Side-chain substitutions in a minibinder against a pentapeptide repeat protein

The target is a pentapeptide repeat-containing protein from Nocardiaceae: MKKMRPIIQHINELSFAHCLSPSEDAPEASEDHSGAHFDDIDLANLRAEGTHFTQVVFTDVNFSDGHLARSHFNEVWIHQAQLIGTDLAETRWIDSQIGTSVLAGTALFDTEIFRVTFVGCKLTGVNLRGAELRDVSFVDCALREIDLSDTKMTDVTFPGSTVDDVRLDKARLHNVDLRDARAIGVASGYDSLTGMIISPHQLLDLAHEFALALGVTVSADEPSV

The starting design is a minibinder of 63 residues: MSEERRERREIYYAYFEQLRKAARELYEDDFIEDDELMEEVRAIFRQLFEAMYEEADRRAEEE

The predicted pose of the binder on its target:
């Protein structure tokens, strides 16, 4: 078990659970929220740019089309949320967990994501360009069509996850370990894979794409006479 | 700091509405159960990300 943070499955497992107070009001832009529990709230089209969340819980929250750019999330636990078309660009995430949630068409470019666990999430069409990820785990997630170009990733794992059609152009990878992933597909950036770790079985899954990236023609046809 | 960062952000937001629209098609269309249609939606995401990268790279080279 290499550096896996405990996965929090219930609110009462949080170290700050006893300090949580229910909130029925939407978060406001540029405010500090501490110790709040936002539960079963429709926050579609929320405008909360530059907002700071510390020791906050979101359960059953709809963030679709929300505007939360430049916000900070410190010790935040998110469960069963929808982040469809949500603007989270230039946000900072620290010591947080996002579970059983959907991220689709989500802007996460130029973010900082440190010591975060995504568990049981579906990420589709997510823009993570220029993000810095450090000590991040995607546990039992489905990642598809993710743009990781120009990222810096250090100590990132994908246990039980499917990773498909990701872009890694100009990415800087250090100890990005895919060996426990169930599937891997890289759409581009094959010249930026230094620091990626795969298993022998995964090598077989990627061999054709590696050959194509190197300019090798792969043919099952018999040679001509 | 960051004329180049502002330019990249402008490019990324220019494509964001199209990404949002594709995401809605994926999650609001109860009829995306056809493998070919699902791949068409995914291809839209791929094209948009490629366009964003190419435009950002082009602007970085215009010195």
């Amino acid at each position: 078990m290499k550096k896996m943070r405990p996965i929090i499955q219930h609110i009462n497992e949080l170290s700050f659970a006893h300090c949580l107070s229910p909130s029925e009001d939407a978060p406001e832009a540029s405010e500090d929220h501490s110790g709040a529990h936002f539960d079963d709230i429709d926050l579609a089209n929320l405008r909360a740019e530059g907002t700071h969340f510390t020791q906050v819980v979101f359960t059953d929250v709809n963030f679709s089309d929300g505007h939360l750019a430049r916000s900070h999330f410190n010790e935040v636990w998110i469960h069963q949320a929808q982040l469809i078309g949500t603007d989270l660009a230039e946000t900072r995430w620290i010591d947080s967990q996002i579970g059983t949630s959907v991220l689709a068409g989500t802007a996460l470019f130029d973010t900082e994501i440190f010591r975060v666990t995504f568990v049981g999430c579906k990420l589709t069409g997510v823009n993570l360009r220029g993000a810095e990820l450090r000590d991040v785990s995607f546990v039992d997630c489905a990642l598809r069509e993710i743009d990781l170009s120009d990222t810096k990733m250090t100590d990132v794992t994908f246990p039980g996850s499917t990773v498909d059609d990701v872009r890694l152009d100009k990415a800087r990878l250090h100890n990005v370990d895919l060996r426990d992933a169930r599937a891997i597909g890289v759409a581009s950036g094959y010249d930026s894979l230094t620091g990626m770790i795969i298993s022998p079985h995964q090598l077989l899954d990627l061999a054709h794409e590696f050959a194509l990236a190197l300019g090798v023609t792969v043919s099952a046809d018999e040679p001509s006479v | 700091m960051s004329e180049e960062r502002r330019e990249r952000r402008e490019i990324y937001y220019a494509y964001f509405e199209q990404l949002r629209k594709a995401a809605r098609e994926l999650y609001e269309d109860d009829f995306i159960e056809d493998d070919e249609l699902m791949e068409e939606v995914r291809a839209i995401f791929r094209q948009l990300f490629e366009a964003m990268y190419e435009e950002a790279d082009r602007r970085a080279e215009e010195e």

The site spans strands and loops of the target. Its middle is rich in small residues, including Gly85, Ala104, Gly105, Ala107 and Gly125. Around them lie acidic side chains such as Asp65, Asp87, Glu90 and Glu145, and basic ones such as Arg70, Arg129 and Arg167. The binder lays two helices across this surface. Every structure here is computed, and every statement about binding follows from those predictions, with nothing measured. Each trial is made from, and compared with, the best design so far, called the reference.

In trial 1, as a result of R20M+R24K, much predicted affinity is lost. In the reference, Arg20 and Arg24 on the binder's first helix form salt bridges with target Asp65, and Arg20 also hydrogen-bonds to the backbone of target Gly85. Methionine can supply neither interaction, whereas lysine at least keeps the charge. The variant has no reliable placement on the target, and the two substitutions cannot be weighed separately here.

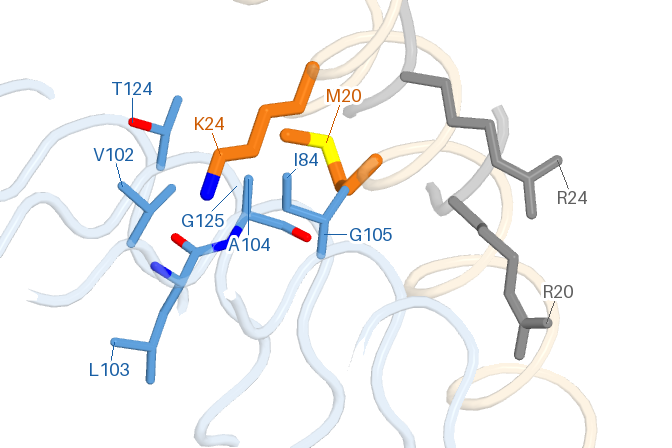
R20M+R24K laid onto the reference pose, with old side chains in gray, new ones in orange and target residues, including Ile84, Val102 and Ala104, in blue. Throughout, dashed lines are the polar contacts of just the one model drawn; the discussion ignores those that don't recur across predictions.

In trial 2, where Y13R+F16N is made, the binder's modelled affinity slips. On the first helix, Tyr13 hydrogen-bonds to target Asp87 and rests against Phe109, while binder Phe16 covers target Gly85, Thr86, Asp87 and Ala107. Arginine could still pair with an aspartate, but asparagine is a small, polar replacement for a ring lying on a flat surface. Loss of that cover is a plausible cause, though it is not isolated and the new contacts are uncertain.

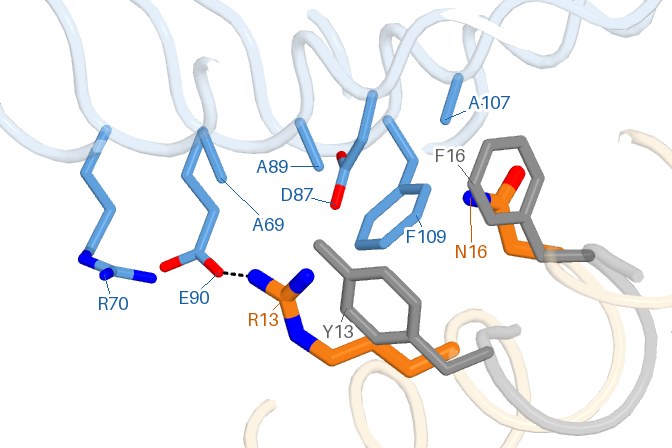
Y13R+F16N beside target Asp87, Glu90, Ala107 and Phe109.

By the model's reckoning, the A23K+Y27R variant of trial 3 is a far weaker binder than the reference. Late in the first helix, Ala23 sits against target Ala104, and binder Tyr27 lies over target Ile84, Val102 and Ala104. The substitutions bring long, charged side chains to a nonpolar patch that offers little compensation for the water they would shed. This may be why no convincing complex emerges.

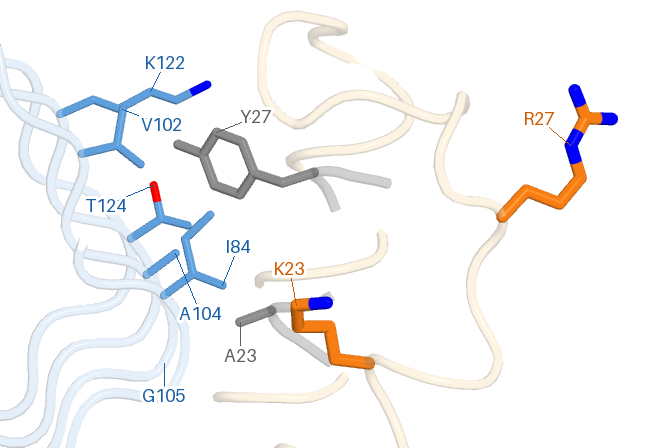
A23K+Y27R laid onto the reference pose, near target Ile84, Val102 and Ala104.

In trial 4, the predicted interaction between the target and the R9L+Y13L variant suffers badly. Binder Arg9, early in the first helix, forms a salt bridge with target Glu90, although it also lies near the like charge of target Arg70. Leucine would remove the attraction along with the repulsion, and at position 13 it cannot hydrogen-bond to target Asp87. The variant's position is unresolved, but the result suggests that this charged edge needs polar partners.

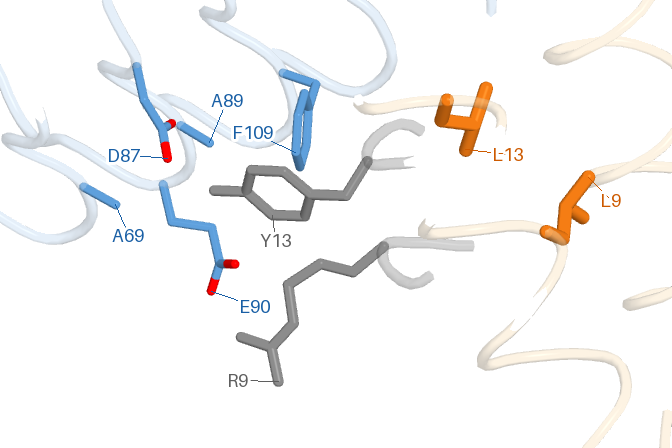
R9L+Y13L laid onto the reference pose, with target Asp87, Glu90 and Phe109.

As a result of F49I, in trial 5, computed affinity falls steeply. Phe49, on the binder's second helix, spreads over target Gly125, Val126, Asn127 and Asp147. Isoleucine is also hydrophobic, so that property alone is evidently insufficient. Its shorter reach and its branching next to the backbone may fit the surface or the helix poorly, though there is no dependable structure to confirm this.

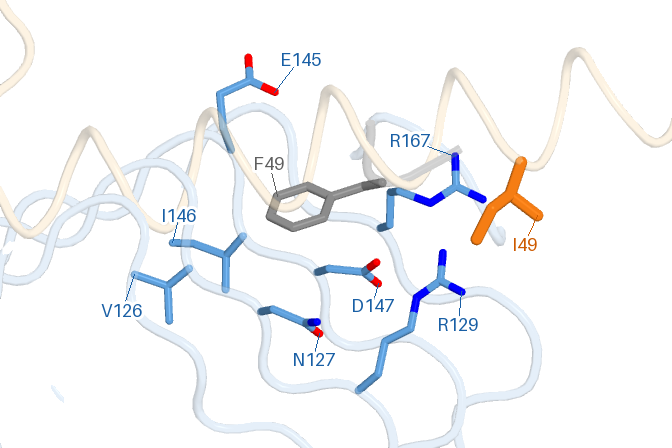
F49I laid onto the reference pose, near target Val126, Asn127 and Asp147.

Where Y13F+E50Q is made, in trial 6, predicted affinity drops sharply. Both changes are conservative in shape. Phenylalanine keeps the ring of binder Tyr13 but lacks the hydroxyl that bonds to target Asp87, and glutamine lacks the charge with which Glu50, on the second helix, pairs with target Arg167. The binder no longer docks convincingly, which suggests that at least one of these polar interactions matters.

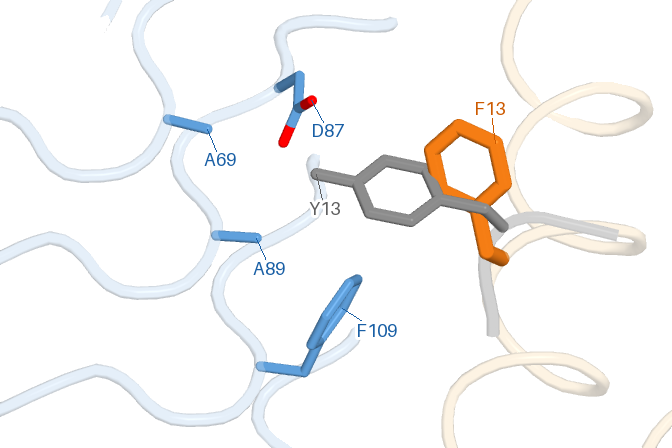
The Y13F substitution beside target Ala69, Asp87, Ala89 and Phe109.

In trial 7, the model reckons the R8M variant a much weaker binder than the reference. Arg8, on the first helix, only grazes target Asp110, yet with methionine there the binder cannot be placed with confidence. The contacts do not explain a loss this large.

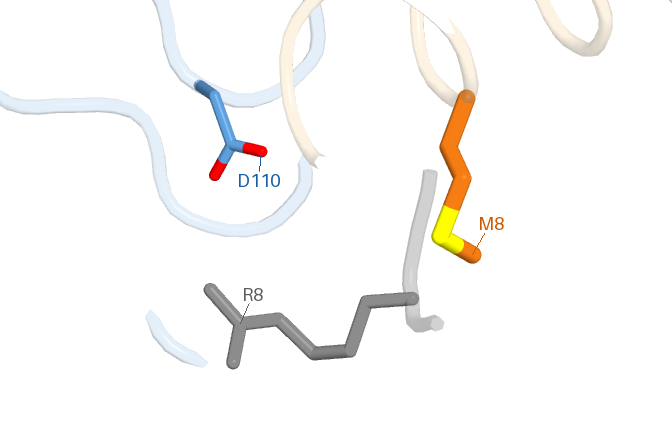
R8M laid onto the reference pose, with target Asp110.

The modelled interaction between the target and the Y13M variant suffers in trial 8. Here binder position 13 changes alone. Methionine could in principle lean on target Phe109 as tyrosine does, but it has no ring and no hydrogen bond donor for target Asp87. Its actual contacts are uncertain, although the outcome fits the idea that a purely nonpolar side chain is inadequate here.

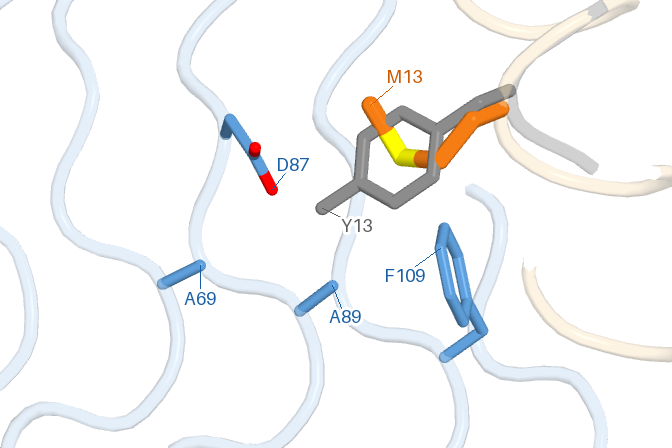
Y13M with target Ala69, Asp87, Ala89 and Phe109.

In trial 9, as a result of Y13R+F49Q, predicted affinity is gained. Binder Arg13 keeps the contact with target Phe109 and replaces the tyrosine's hydrogen bond with salt bridges to target Asp87 and Glu90, at the price of approaching Arg70. Binder Gln49 leaves target Gly125, Val126 and Asn127 and lies against Asp147 and Arg167. Elsewhere, binder Arg9 gains a salt bridge to target Asp110 and binder Leu19 meets target Gly105, while some packing against target Gly85 and Ala104 is lost.

The new charge pairing is an attractive explanation, but neither substitution is tested alone. The result does suggest that F16N was the liability in trial 2, and it shows that position 49 can do without a ring, at least alongside Arg13. Both substitutions are carried forward in the new reference.

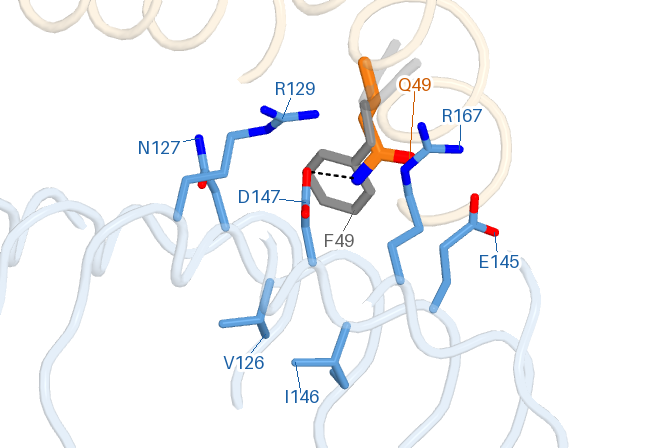
The F49Q substitution among target Val126, Asn127, Asp147 and Arg167.

Where L19Y+M52D is made, in trial 10, the binder's expected affinity falls a long way. Leu19 on the first helix touches target Gly105, and Met52 on the second lies along target Arg129. Tyrosine may be too bulky so near the target backbone. Aspartate might seem a natural partner for arginine, but it is short, offers little packing surface and is unfavorable in helices. With no trustworthy pose, either change could be responsible.

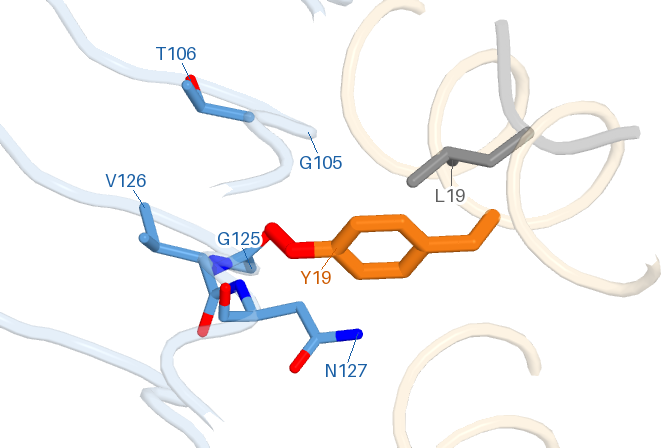
The L19Y substitution near target Gly105, Thr106 and Gly125.

By the model's reckoning, the F45I+R46K variant of trial 11 binds far more weakly than the reference. On the second helix, Phe45 covers target Gly125, Val126, Asn127 and Glu145, and its neighbor Arg46 forms a salt bridge with that glutamate. Lysine preserves the charge, whereas isoleucine cannot reproduce a broad aromatic face. The ring is therefore the likelier loss, although the paired change and the unsettled pose leave this an inference.

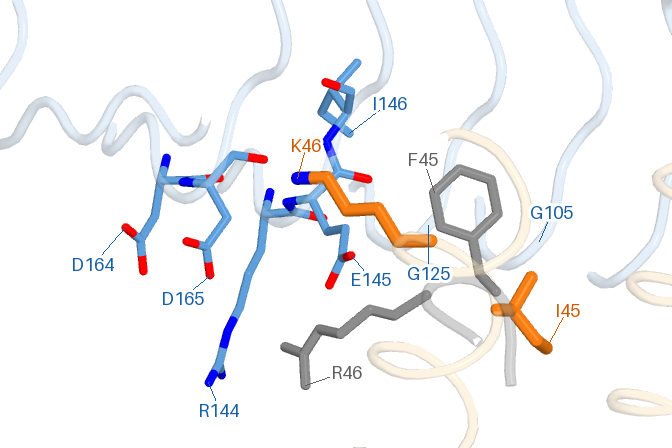
F45I+R46K laid onto the reference pose, with target Gly125, Glu145 and Asp165.

In trial 12, the computed interaction between the target and the R13Y+F16D variant suffers severely. Restoring tyrosine at binder position 13 gives up the salt bridges to target Asp87 and Glu90. Aspartate at binder position 16 removes the ring from target Gly85 and Ala107 and would put a negative charge beside Asp87. No clear binding mode remains. Both variants lacking Phe16 have fared poorly, though each carries a second change.

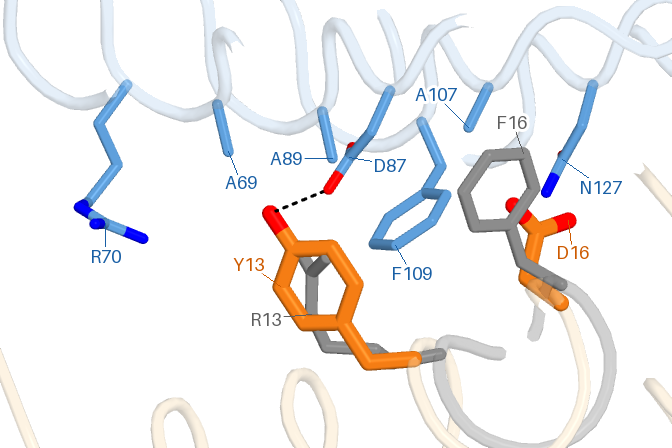
R13Y+F16D beside target Arg70, Asp87, Ala107 and Phe109.

As a result of M38R+Y53R, in trial 13, a great deal of modelled affinity is lost. In the reference's second helix, Met38 nestles among target Val102, Ala104, Lys122 and Thr124, while binder Tyr53 rests on target Arg129 and hydrogen-bonds to Asp169. Each new arginine would arrive near a positive target residue, and Arg38 would also face a partly nonpolar patch. Repulsion and burial of charge are reasonable suspects, but the variant's placement is too uncertain to show either.

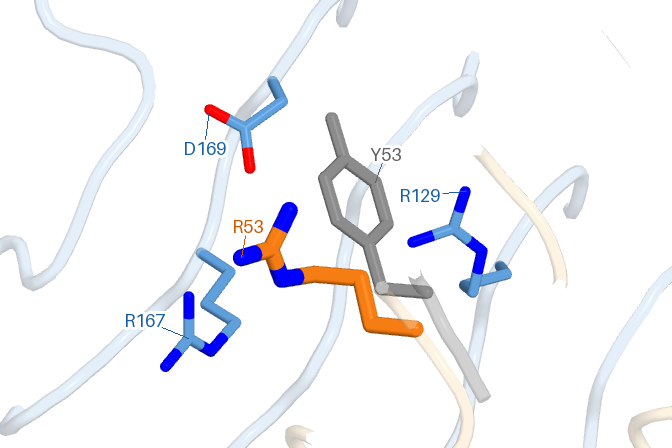
The Y53R substitution with target Arg129, Arg167 and Asp169.

In trial 14, where Y12N is made, predicted affinity climbs greatly. Tyr12, on the first helix, lies against target Phe109 and Arg129. The smaller asparagine keeps the Phe109 contact, leaves Arg129 and hydrogen-bonds to target Asn127. The binder also shifts: its Arg20 regains packing and a backbone hydrogen bond at target Gly85, and its Ala23 returns to target Ala104, while contacts with target Ser64, His67 and Thr86 are given up. The gain belongs to this substitution, and may come from the new hydrogen bond, from the helix settling once the ring is gone, or from both. Y12N is carried forward.

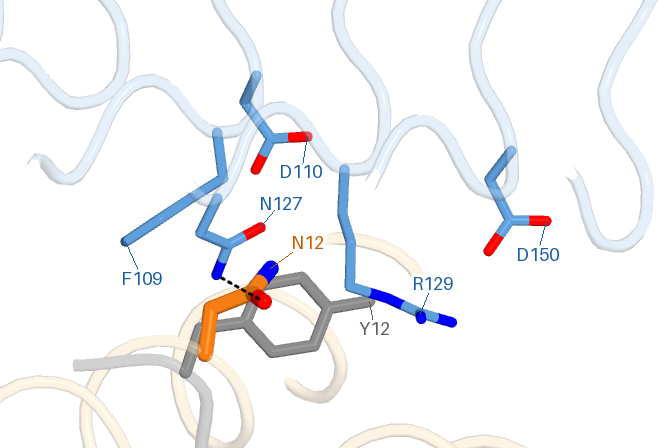
Y12N among target Phe109, Asp110, Asn127 and Arg129.

In trial 15, the R20M variant is, by the model's reckoning, a far weaker binder than the new reference. Binder Arg20 links the side chain of target Asp65 with the backbone of Gly85. Methionine has much of the length but neither the charge nor the donors, and the complex is no longer well defined. Unlike trial 1, this trial isolates position 20, and it points to those polar interactions as important.

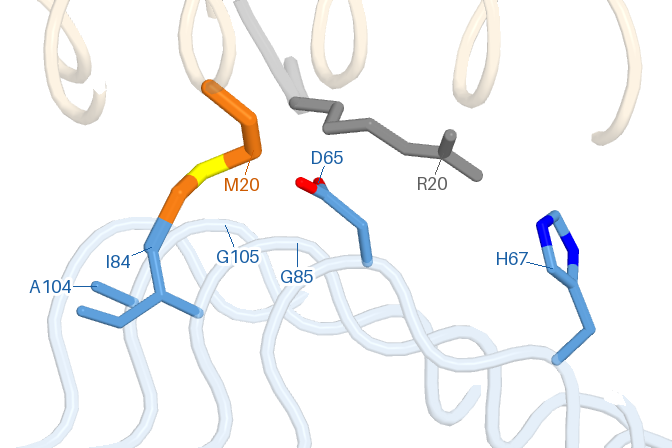
R20M near target Asp65, His67, Ile84 and Gly85.

The best design overall is that of trial 14, carrying Y12N+Y13R+F49Q. It is predicted to bind far better than the starting design, with a confidently modelled interface.

Its sequence is: MSEERRERREINRAYFEQLRKAARELYEDDFIEDDELMEEVRAIFRQLQEAMYEEADRRAEEE

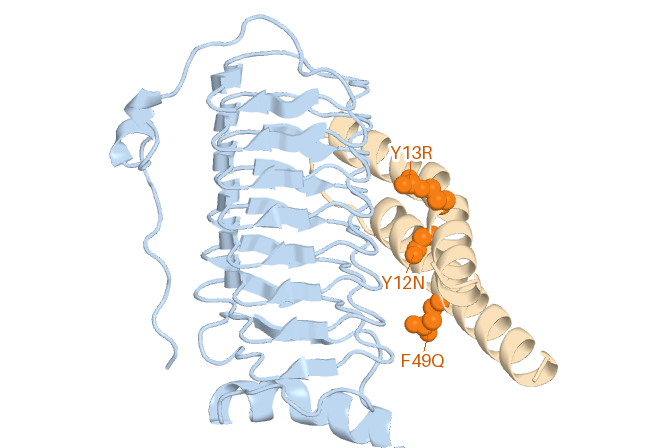
The final complex, with the target in pale blue, the binder in pale orange and the side chains of Y12N+Y13R+F49Q as orange spheres.

Against this target, the predictions favor a binder that covers the small residues in the middle of the site and meets the surrounding groups with specific polar partners. On the binder's first helix, the clearest evidence supports arginine at position 20, for target Asp65 and Gly85, and a compact amide at position 12, for target Asn127. Arginine at position 13, facing target Asp87, is favored together with glutamine at 49, although Gln49 is not among the final contacts. Paired substitutions give more tentative support to aromatic rings at binder positions 16, 27, 45 and 53, nonpolar side chains at 19, 38 and 52, alanine at 23 and arginine at 9.

The predictions disfavor nonpolar replacements for the binder residues that face target Asp65 and Asp87, positive charges over target Val102 and Ala104, and isoleucine in place of the second helix's phenylalanines. They also favor keeping binder Arg8, despite its marginal contact with the target.